Substitutions in an antibody Fv directed at LSm1

This site on the U6 snRNA-associated Sm-like protein LSm1 posed a mixed chemical problem. It consisted mostly of beta strands, with hydrophobic side chains lying among arginines and aspartates. A binder had to cover the greasy surface while leaving nearby charges and backbone groups either paired or in water.

Target sequence: MNYMPGTASLIEDIDKKHLVLLRDGRTLIGFLRSIDQFANLVLHQTVERIHVGKKYGDIPRGIFVVRGENVVLLGEIVSENC

Starting Fv: VH: QVQLQESGPGLVKPSETLSLTCTVSGGPVRSIDQAWGWIRQPPGKGLEWIGSIFINDVTDYNPSLKSRVTISVDTSKNQFSLKMNSMTAADTAVYYCAREELKDEGGGYYSSSGTLDYWGQGTLVTVSS VL: QSALTQPPSVSGAPGQRVAISCTGSSANINPDNYVHWYQQLPRTAPKLLIYGNSKRASGVPDRFSGSQSGTSASLVITGLQPEDEADYFCQSNDISEDTAVFGTGTKVTVL

Predicted starting complex, target first:
Amino acid sequence: MNYMPGTASLIEDIDKKHLVLLRDGRTLIGFLRSIDQFANLVLHQTVERIHVGKKYGDIPRGIFVVRGENVVLLGEIVSENC
Amino acid sequence: QVQLQESGPGLVKPSETLSLTCTVSGGPVRSIDQAWGWIRQPPGKGLEWIGSIFINDVTDYNPSLKSRVTISVDTSKNQFSLKMNSMTAADTAVYYCAREELKDEGGGYYSSSGTLDYWGQGTLVTVSS
Amino acid sequence: QSALTQPPSVSGAPGQRVAISCTGSSANINPDNYVHWYQQLPRTAPKLLIYGNSKRASGVPDRFSGSQSGTSASLVITGLQPEDEADYFCQSNDISEDTAVFGTGTKVTVL
């Protein structure tokens, strides 16, 4: 099986902008290019969002590959603010 | 020790498709912390990145070549390949395959470093009638 | 897609110091986007020399050093040796396009 059970909705999320919260507390925002059967992610045009109080800054990172076990939250960002 | 070896025809006719294969030994072609790239060098000139492939067949290509390039992986043979359509004399070059070692960001995630730590020996491809 | 700019050639006598510049846009070279260097000896494949701006690849002598400042990077060879005669290429990513970009290349001649 080449993808996670229930990944049909996640397959529809390919090439859409996503927020990813990681186990170490970091936040990534990028375009989701793939999810595999182990929930590993590939993100493009990724920024790391750094929060300082009520403000944030984004550090450009580019391409990220994330092991699925380290993803706490994955959510699509639409044109509205999340 | 990882080794990479290019193989394929050394001569291609104009308008035809180039097909090259890179055989990887000493490590798996499918690894979360690595990507695989193709680079070319016209005789006497500099290096040009063609494209790279990450896990899950995610590819990135040089925008100037993107419309005619496909990079793919064959896990069963531990190989990755380049196809380039519509070859012209301007495509005459030495073609290299290379491994990109991704940057470990800690905690099981990796970013594209661009570091090409192992290279194949290169194969000359001449486009001529 | 701009290439990173390097001088076409530099030269030095054995034992001397040479420096190779590598200049790009702020999308190519900045504190969060590293520069790597490759040595290409005559008729051979490129070989990783410096990565992450300043780290030497395995087996690279300490007479090779790299640095980055602003939108520029530099490779310095001290104690120049005849075997250092080669082409040298810098490389980084273009963060805005998720692409790799090589420098124009520098031929080092040992006099």
């Amino acid at each position: 099986m080449n993808y996670m059970p229930g990944t049909a909705s996640l397959i529809e999320d390919i090439d859409k902008k996503h927020l990813v919260l990681l186990r170490d507390g970091r936040t990534l925002i990028g375009f989701l290019r793939s999810i595999d059967q182990f929930a590993n992610l590939v993100l493009h045009q990724t920024v790391e969002r750094i929060h300082v109080g009520k403000k944030y800054g984004d550090i450009p990172r580019g391409i990220f590959v994330v092991r699925g076990e380290n993803v706490v939250l994955l959510g699509e960002i639409v044109s509205e603010n999340c | 020790q990882v080794q990479l070896q290019e193989s394929g025809p050394g001569l291609v006719k104009p308008s035809e498709t180039l097909s090259l294969t890179c055989t990887v030994s000493g490590g798996p072609v499918r690894s979360i912390d690595q990507a695989w790239g193709w680079i070319r060098q016209p005789p006497g000139k500099g290096l040009e990145w063609i494209g790279s492939i990450f896990i899950n067949d995610v590819t990135d290509y040089n925008p100037s070549l993107k419309s005619r390039v496909t990079i793919s992986v064959d896990t069963s043979k531990n190989q990755f390949s380049l196809k380039m359509n519509s070859m012209t004399a301007a495509d005459t070059a030495v073609y290299y395959c290379a491994r990109e070692e991704l940057k470990d960001e800690g905690g099981g995630y990796y970013s594209s470093s661009g570091t090409l730590d192992y290279w194949g020996q290169g194969t000359l491809v001449t486009v001529s009638s | 897609q701009s290439a990173l700019t390097q001088p076409p050639s530099v030269s030095g006598a054995p034992g001397q110091r040479v420096a190779i510049s590598c200049t790009g846009s702020s999308a190519n070279i900045n504190p969060d986007n590293y520069v790597h260097w490759y040595q290409q000896l005559p008729r051979t494949a490129p070989k990783l020399l410096i990565y992450g701006n300043s780290k030497r690849a395995s087996g690279v002598p300490d007479r090779f050093s790299g640095s980055q400042s602003g939108t520029s990077a530099s490779l310095v060879i001290t104690g120049l040796q005849p075997e250092d005669e080669a082409d040298y290429f810098c490389q980084s990513n273009d963060i805005s396009e998720d692409t790799a970009v090589f420098g124009t290349g520098t031929k080092v001649t040992v006099l």

Every structure and effect described here came from computational prediction rather than measurement. Numbering runs sequentially along each chain, not by an antibody scheme. Each candidate was built from the baseline, meaning the best design up to that point.

Following heavy-chain Y109F and light-chain I95P, predicted binding was essentially unaltered. In CDR-H3, phenylalanine lost the hydrogen bond to target R26 but still covered target L22, F64 and V66, suggesting that the hydroxyl was dispensable. The proline kept contact with target P60 and added R61. Neither substitution was kept.

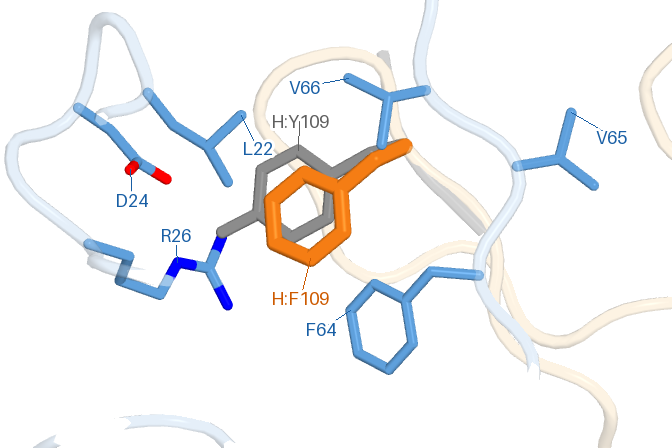
Heavy-chain Y109F is shown near target L22, R26 and F64, with the old side chain gray, the new one orange and target residues blue. Here and below, any dashes link polar atoms that lie close in one sampled model; only those that persist from model to model count as bonds in the text.

The heavy-chain D60V/Y109E variant was predicted to be neither stronger nor weaker. Valine traded a hydrogen bond to target H44 for packing on I63. Glutamate formed a salt bridge with target R26, but heavy-chain G108 lost its backbone bond to target R67. Gains and losses may have cancelled, and the baseline stood.

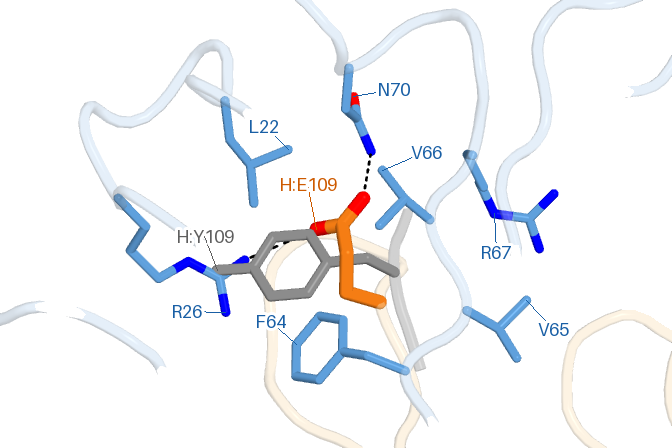
Heavy-chain Y109E is shown with target R26, F64 and N70.

The complex with heavy-chain Y110V/S111T was modelled as less tight than the baseline. Valine preserved the backbone bond to target V65, and threonine still met target F64. However, heavy-chain L102 and E105 lost their packing on those same residues, so the two beta-branched side chains may have unsettled the loop.

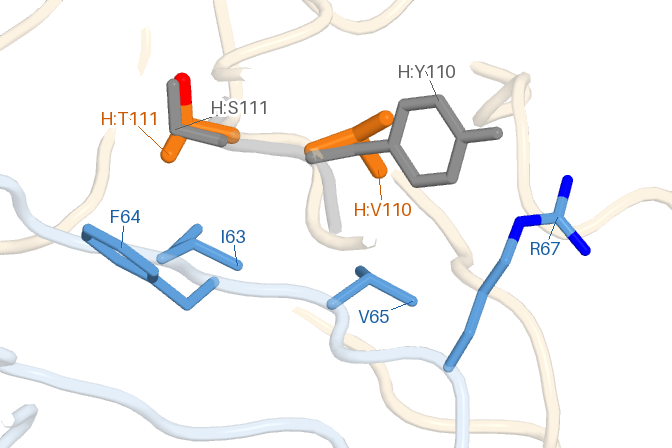
Heavy-chain Y110V/S111T is shown with target F64 and V65.

Carrying heavy-chain F54L and light-chain D98N, the binder was expected to attach less firmly. Leucine met target V42 instead of I63, while asparagine lost the aspartate's hydrogen bond to the target Q45 backbone. Light-chain contacts with target I59 and P60 also disappeared, suggesting that this flank had loosened.

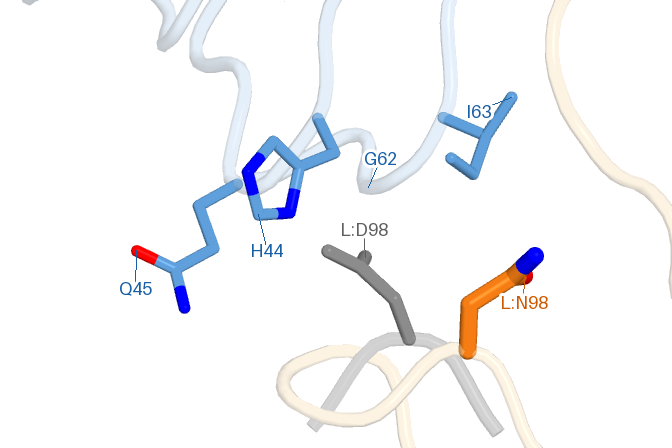
Light-chain D98N is shown with target Q45 and I63.

Following heavy-chain Y110I and light-chain D98K, predicted binding was greatly reduced. The original residues had bonded to the target backbone at V65 and Q45. The variant could not be placed reliably, so no new contacts could explain the drop.

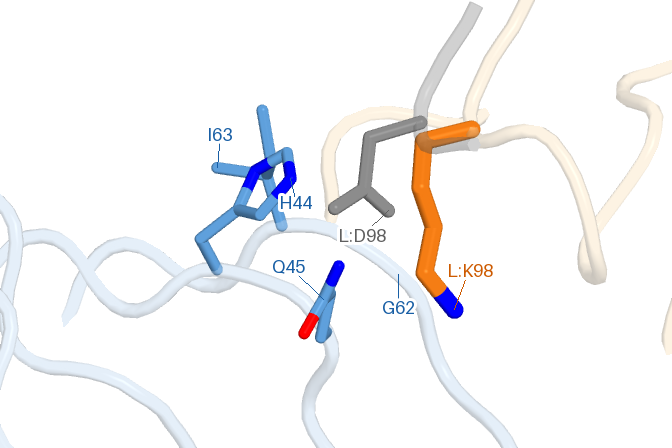
Light-chain D98K is shown with target H44 and Q45.

The variant with heavy-chain S112V and light-chain D98N was the weaker binder in the prediction. Valine retained serine's packing and backbone bond at target I63, whereas asparagine again let go of target Q45. A carboxylate probably accepted that hydrogen bond better, although D98N was not tested alone.

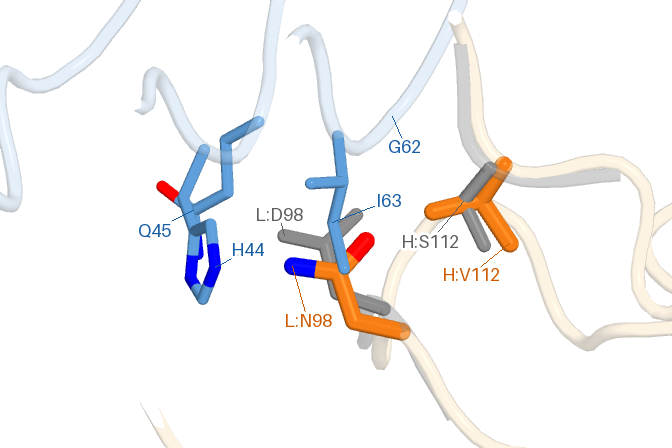
Light-chain D98N and heavy-chain S112V are shown with target Q45 and I63.

The complex with heavy-chain V58N/T59N/D60S was computed to hold less tightly. In CDR-H2, position 58 kept target V42 but lost R33, position 59 remained peripheral, and serine did not reproduce the hydrogen bond to target H44. These small polar residues apparently offered little in exchange.

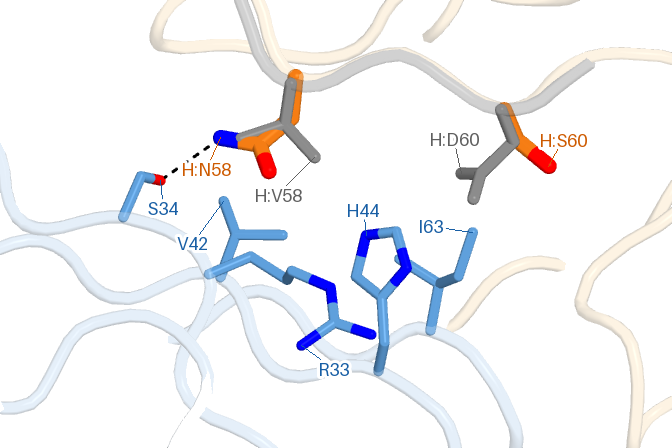
Heavy-chain V58N/D60S is shown with target R33, V42 and H44.

Carrying heavy-chain I32V/V58G/S111Y, the binder was expected to attach far less firmly. The two shortened residues gave up packing on target N40, V65, R33 and V42, and heavy-chain I55 also came away from target V42 and V65. Tyrosine added contact with target R61, seemingly too little to offset the uncovered hydrophobic surface.

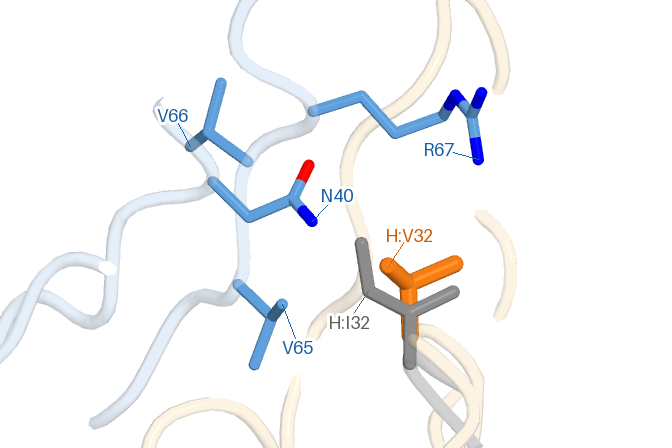
Heavy-chain I32V is shown with target N40, V65 and R67.

Following heavy-chain V58R/G108R and light-chain D98E, computed binding fell sharply. Heavy-chain R108 gained a salt bridge with target D24, and the glutamate bonded to target H44 and Q45. Yet the pose shifted, and the glycine's backbone bonds to target R67 and N70 vanished. An attractive charge pair apparently could not pay for the disturbed fit.

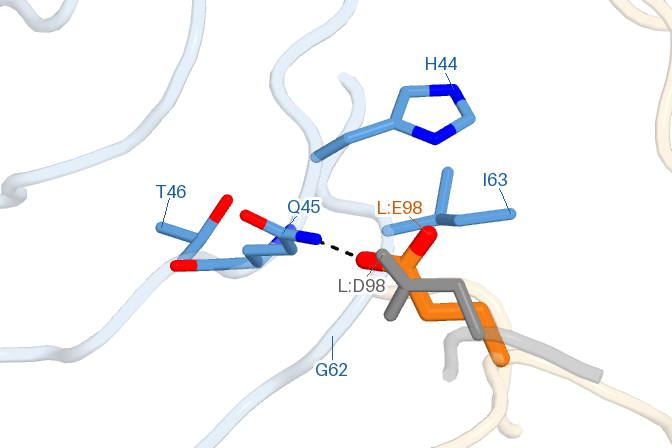
Light-chain D98E is shown with target H44, Q45 and I63.

The variant with heavy-chain S111T and light-chain D98R was predicted to be weaker. Threonine reached target R61 as well as F64, but arginine only grazed target H44 and Q45. Its side chain cannot accept a hydrogen bond as aspartate had, which plausibly contributed. The starting Fv remained the baseline.

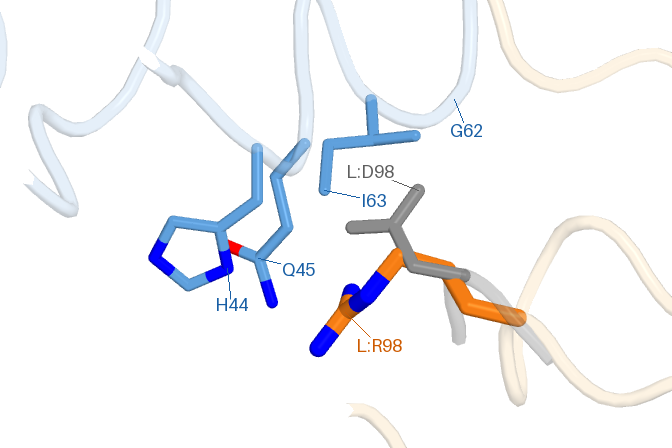
Light-chain D98R is shown with target H44 and Q45.

The complex with heavy-chain E105W/G108V and light-chain I95L was modelled as tighter, and this candidate became the baseline. CDR-H3 rearranged: valine packed on target L22, F64 and V66, heavy-chain G107 took over the backbone pairing with target R67, and heavy-chain Y109 paired with target V65. Tryptophan kept the backbone bond to target R26, while leucine extended from target P60 to R61 and G62. Better hydrophobic coverage was a plausible cause, but no single substitution could be credited.

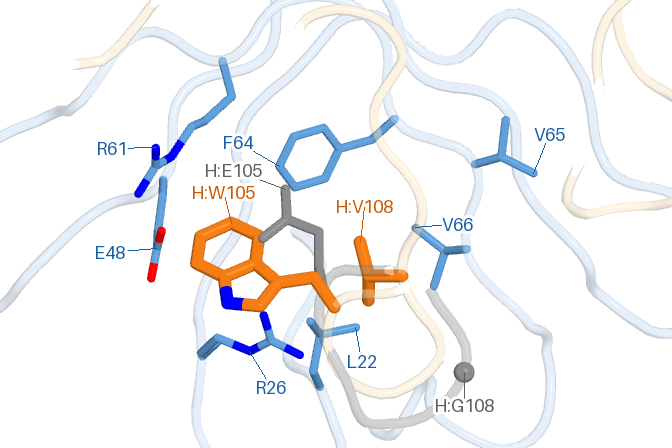
Heavy-chain E105W/G108V is shown with target L22, R26, F64 and V66, with the old binder laid onto the new pose.

Carrying heavy-chain I32L/W105R, the binder was expected to attach with about equal firmness, so the baseline stayed. Leucine matched isoleucine's contacts with target N40, V65 and R67. Arginine retained the backbone bond to target R26 despite bringing positive charge near both R26 and R61.

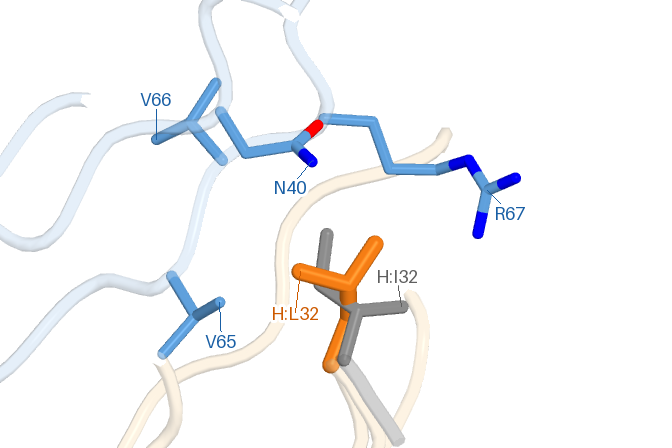
Heavy-chain I32L is shown with target N40, V65 and R67.

Following heavy-chain N56G/Y109G, predicted binding was enhanced, and both glycines were carried forward. Position 56 gave up its hydrogen bond to target S34 and packing on D36, while position 109 lost its bonds to target V65 and R67. Heavy-chain G107 gained a bond to target R67, but the contacts did not readily explain the improvement. Glycine may have relieved backbone strain.

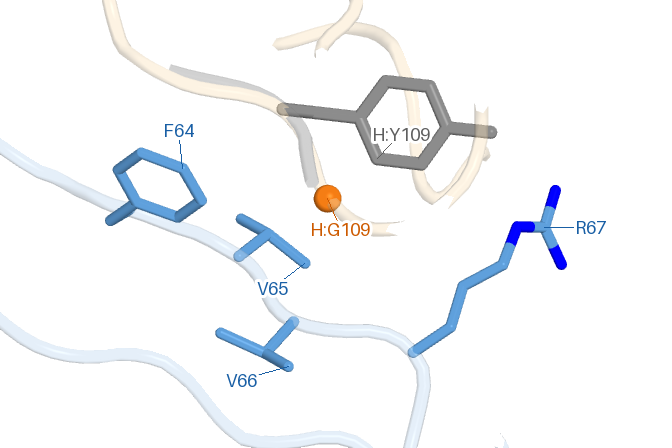
Heavy-chain Y109G is shown with target V65 and R67.

The variant with heavy-chain I55P/L102G and light-chain L95Y was predicted to be much weaker than this baseline. Proline still met target V65, tyrosine covered target P60 through G62 as leucine had, and position 102 lost only a marginal contact. The cause was unclear, though proline and glycine can both alter loop shape.

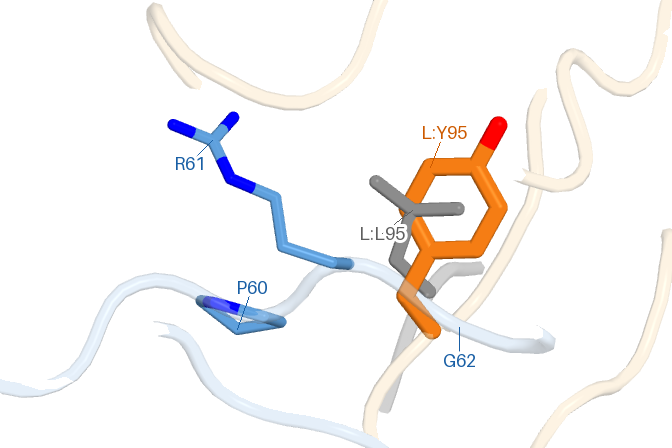
Light-chain L95Y is shown with target P60, R61 and G62.

The complex with heavy-chain G109M and light-chain L95E/S96V was computed to be far less tight. Methionine restored a backbone bond to target V65, but glutamate abandoned nearly all of leucine's packing on target P60 through G62, and valine found no lasting contact. Putting a charge on that packing surface may have been costly.

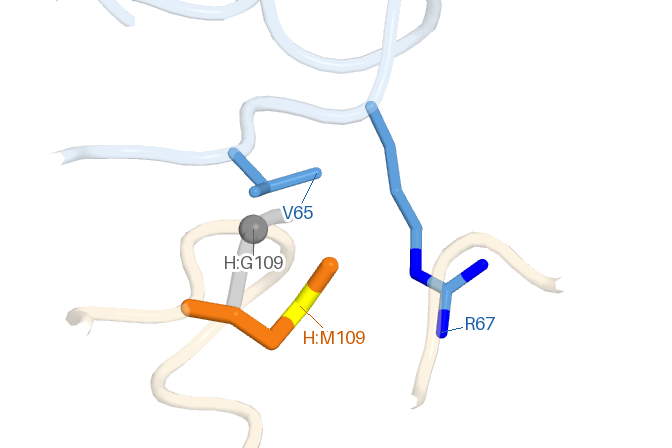
Heavy-chain G109M is shown with target V65 and R67, with the old binder laid onto the new pose.

Carrying heavy-chain V108D/Y110F, the binder was expected to attach less firmly. Valine had by now been resting against target D24, so aspartate put two negative charges together. Phenylalanine lost tyrosine's hydrogen bond and packing at target R67. Both positions kept their backbone pairing, pointing to side-chain chemistry as the likely cause.

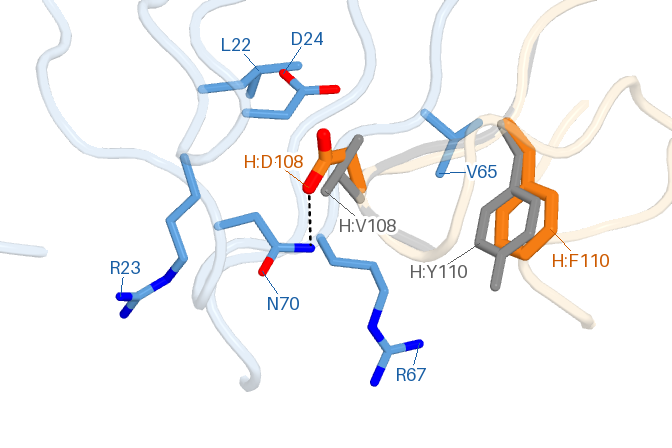
Heavy-chain V108D/Y110F is shown with target D24, V65 and R67.

Following heavy-chain G56T/G107W/Y110W, predicted binding dropped steeply. Threonine bonded to target S34, and the tryptophans packed on target R23, D24 and N70 and on V65 and R67, respectively. Meanwhile heavy-chain I32 lost target R67, and heavy-chain V108 lost target D24 and N70. The large rings may have displaced useful neighbours.

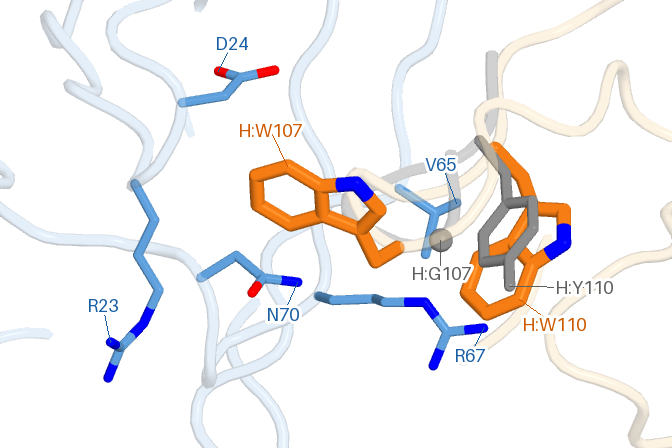
Heavy-chain G107W/Y110W is shown with target D24, R67 and N70.

The heavy-chain I55Y/W105R variant was predicted to be the stronger binder and was kept. Tyrosine retained target V65, added V42 and hydrogen-bonded to D36, suiting a hydrophobic patch with an acidic rim. Arginine packed on target R61 and F64 as tryptophan had, and its backbone bonded to target R26. The earlier neutral result with I32L/W105R hinted that tyrosine mattered more, without isolating it.

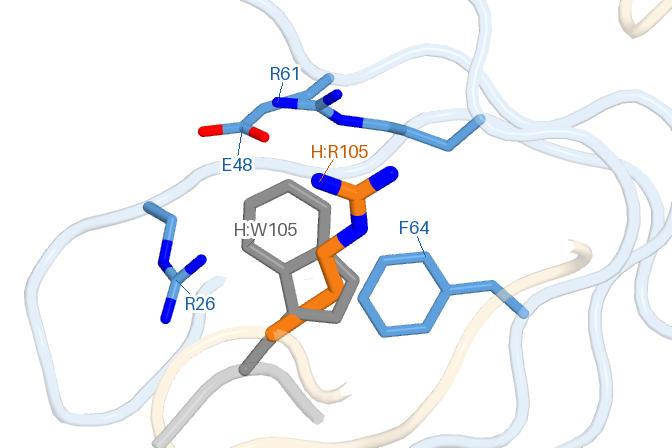
Heavy-chain W105R is shown with target R26, R61 and F64.

This candidate was the best overall, with a confidently modelled interface and far better predicted binding than the start. It carried heavy-chain I55Y/N56G/E105R/G108V/Y109G and light-chain I95L.

Final Fv: VH: QVQLQESGPGLVKPSETLSLTCTVSGGPVRSIDQAWGWIRQPPGKGLEWIGSIFYGDVTDYNPSLKSRVTISVDTSKNQFSLKMNSMTAADTAVYYCAREELKDRGGVGYSSSGTLDYWGQGTLVTVSS VL: QSALTQPPSVSGAPGQRVAISCTGSSANINPDNYVHWYQQLPRTAPKLLIYGNSKRASGVPDRFSGSQSGTSASLVITGLQPEDEADYFCQSNDLSEDTAVFGTGTKVTVL

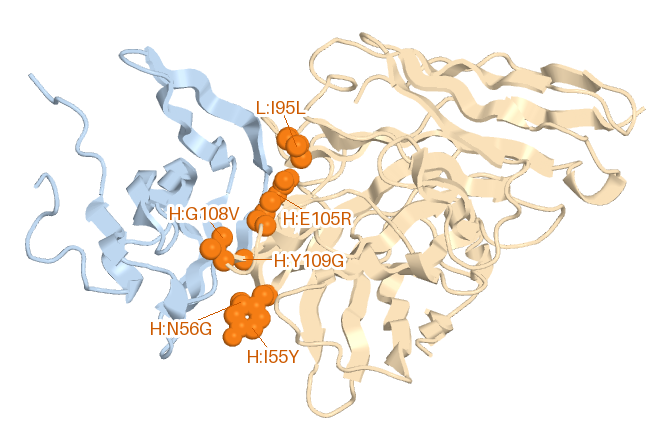
The whole final complex is shown with the target pale blue, the binder pale orange and side chains that differ from the start as orange spheres.

The predictions favored a CDR-H3 that paired with the target backbone, through heavy-chain V108, Y110 and S112 against target R67, V65 and I63. They favored a compact hydrophobic residue at heavy-chain 108 flanked by glycines, tyrosine at 110 and serine at 111, with arginine tolerated at 105. Around that loop, the preferred design placed heavy-chain I32, F54 and V58 on target V65, I63 and V42, with heavy-chain Y55 reaching target D36. It also used light-chain L95 over target P60 through G62, and light-chain D98 against the target Q45 backbone.

Every candidate that replaced light-chain D98 or heavy-chain V58, Y110 or S111 was predicted to bind worse, although other substitutions always came along. With the same caveat, the predictions argued against an acid beside target D24, a charge or large ring at light-chain 95, and bulk at heavy-chain 107.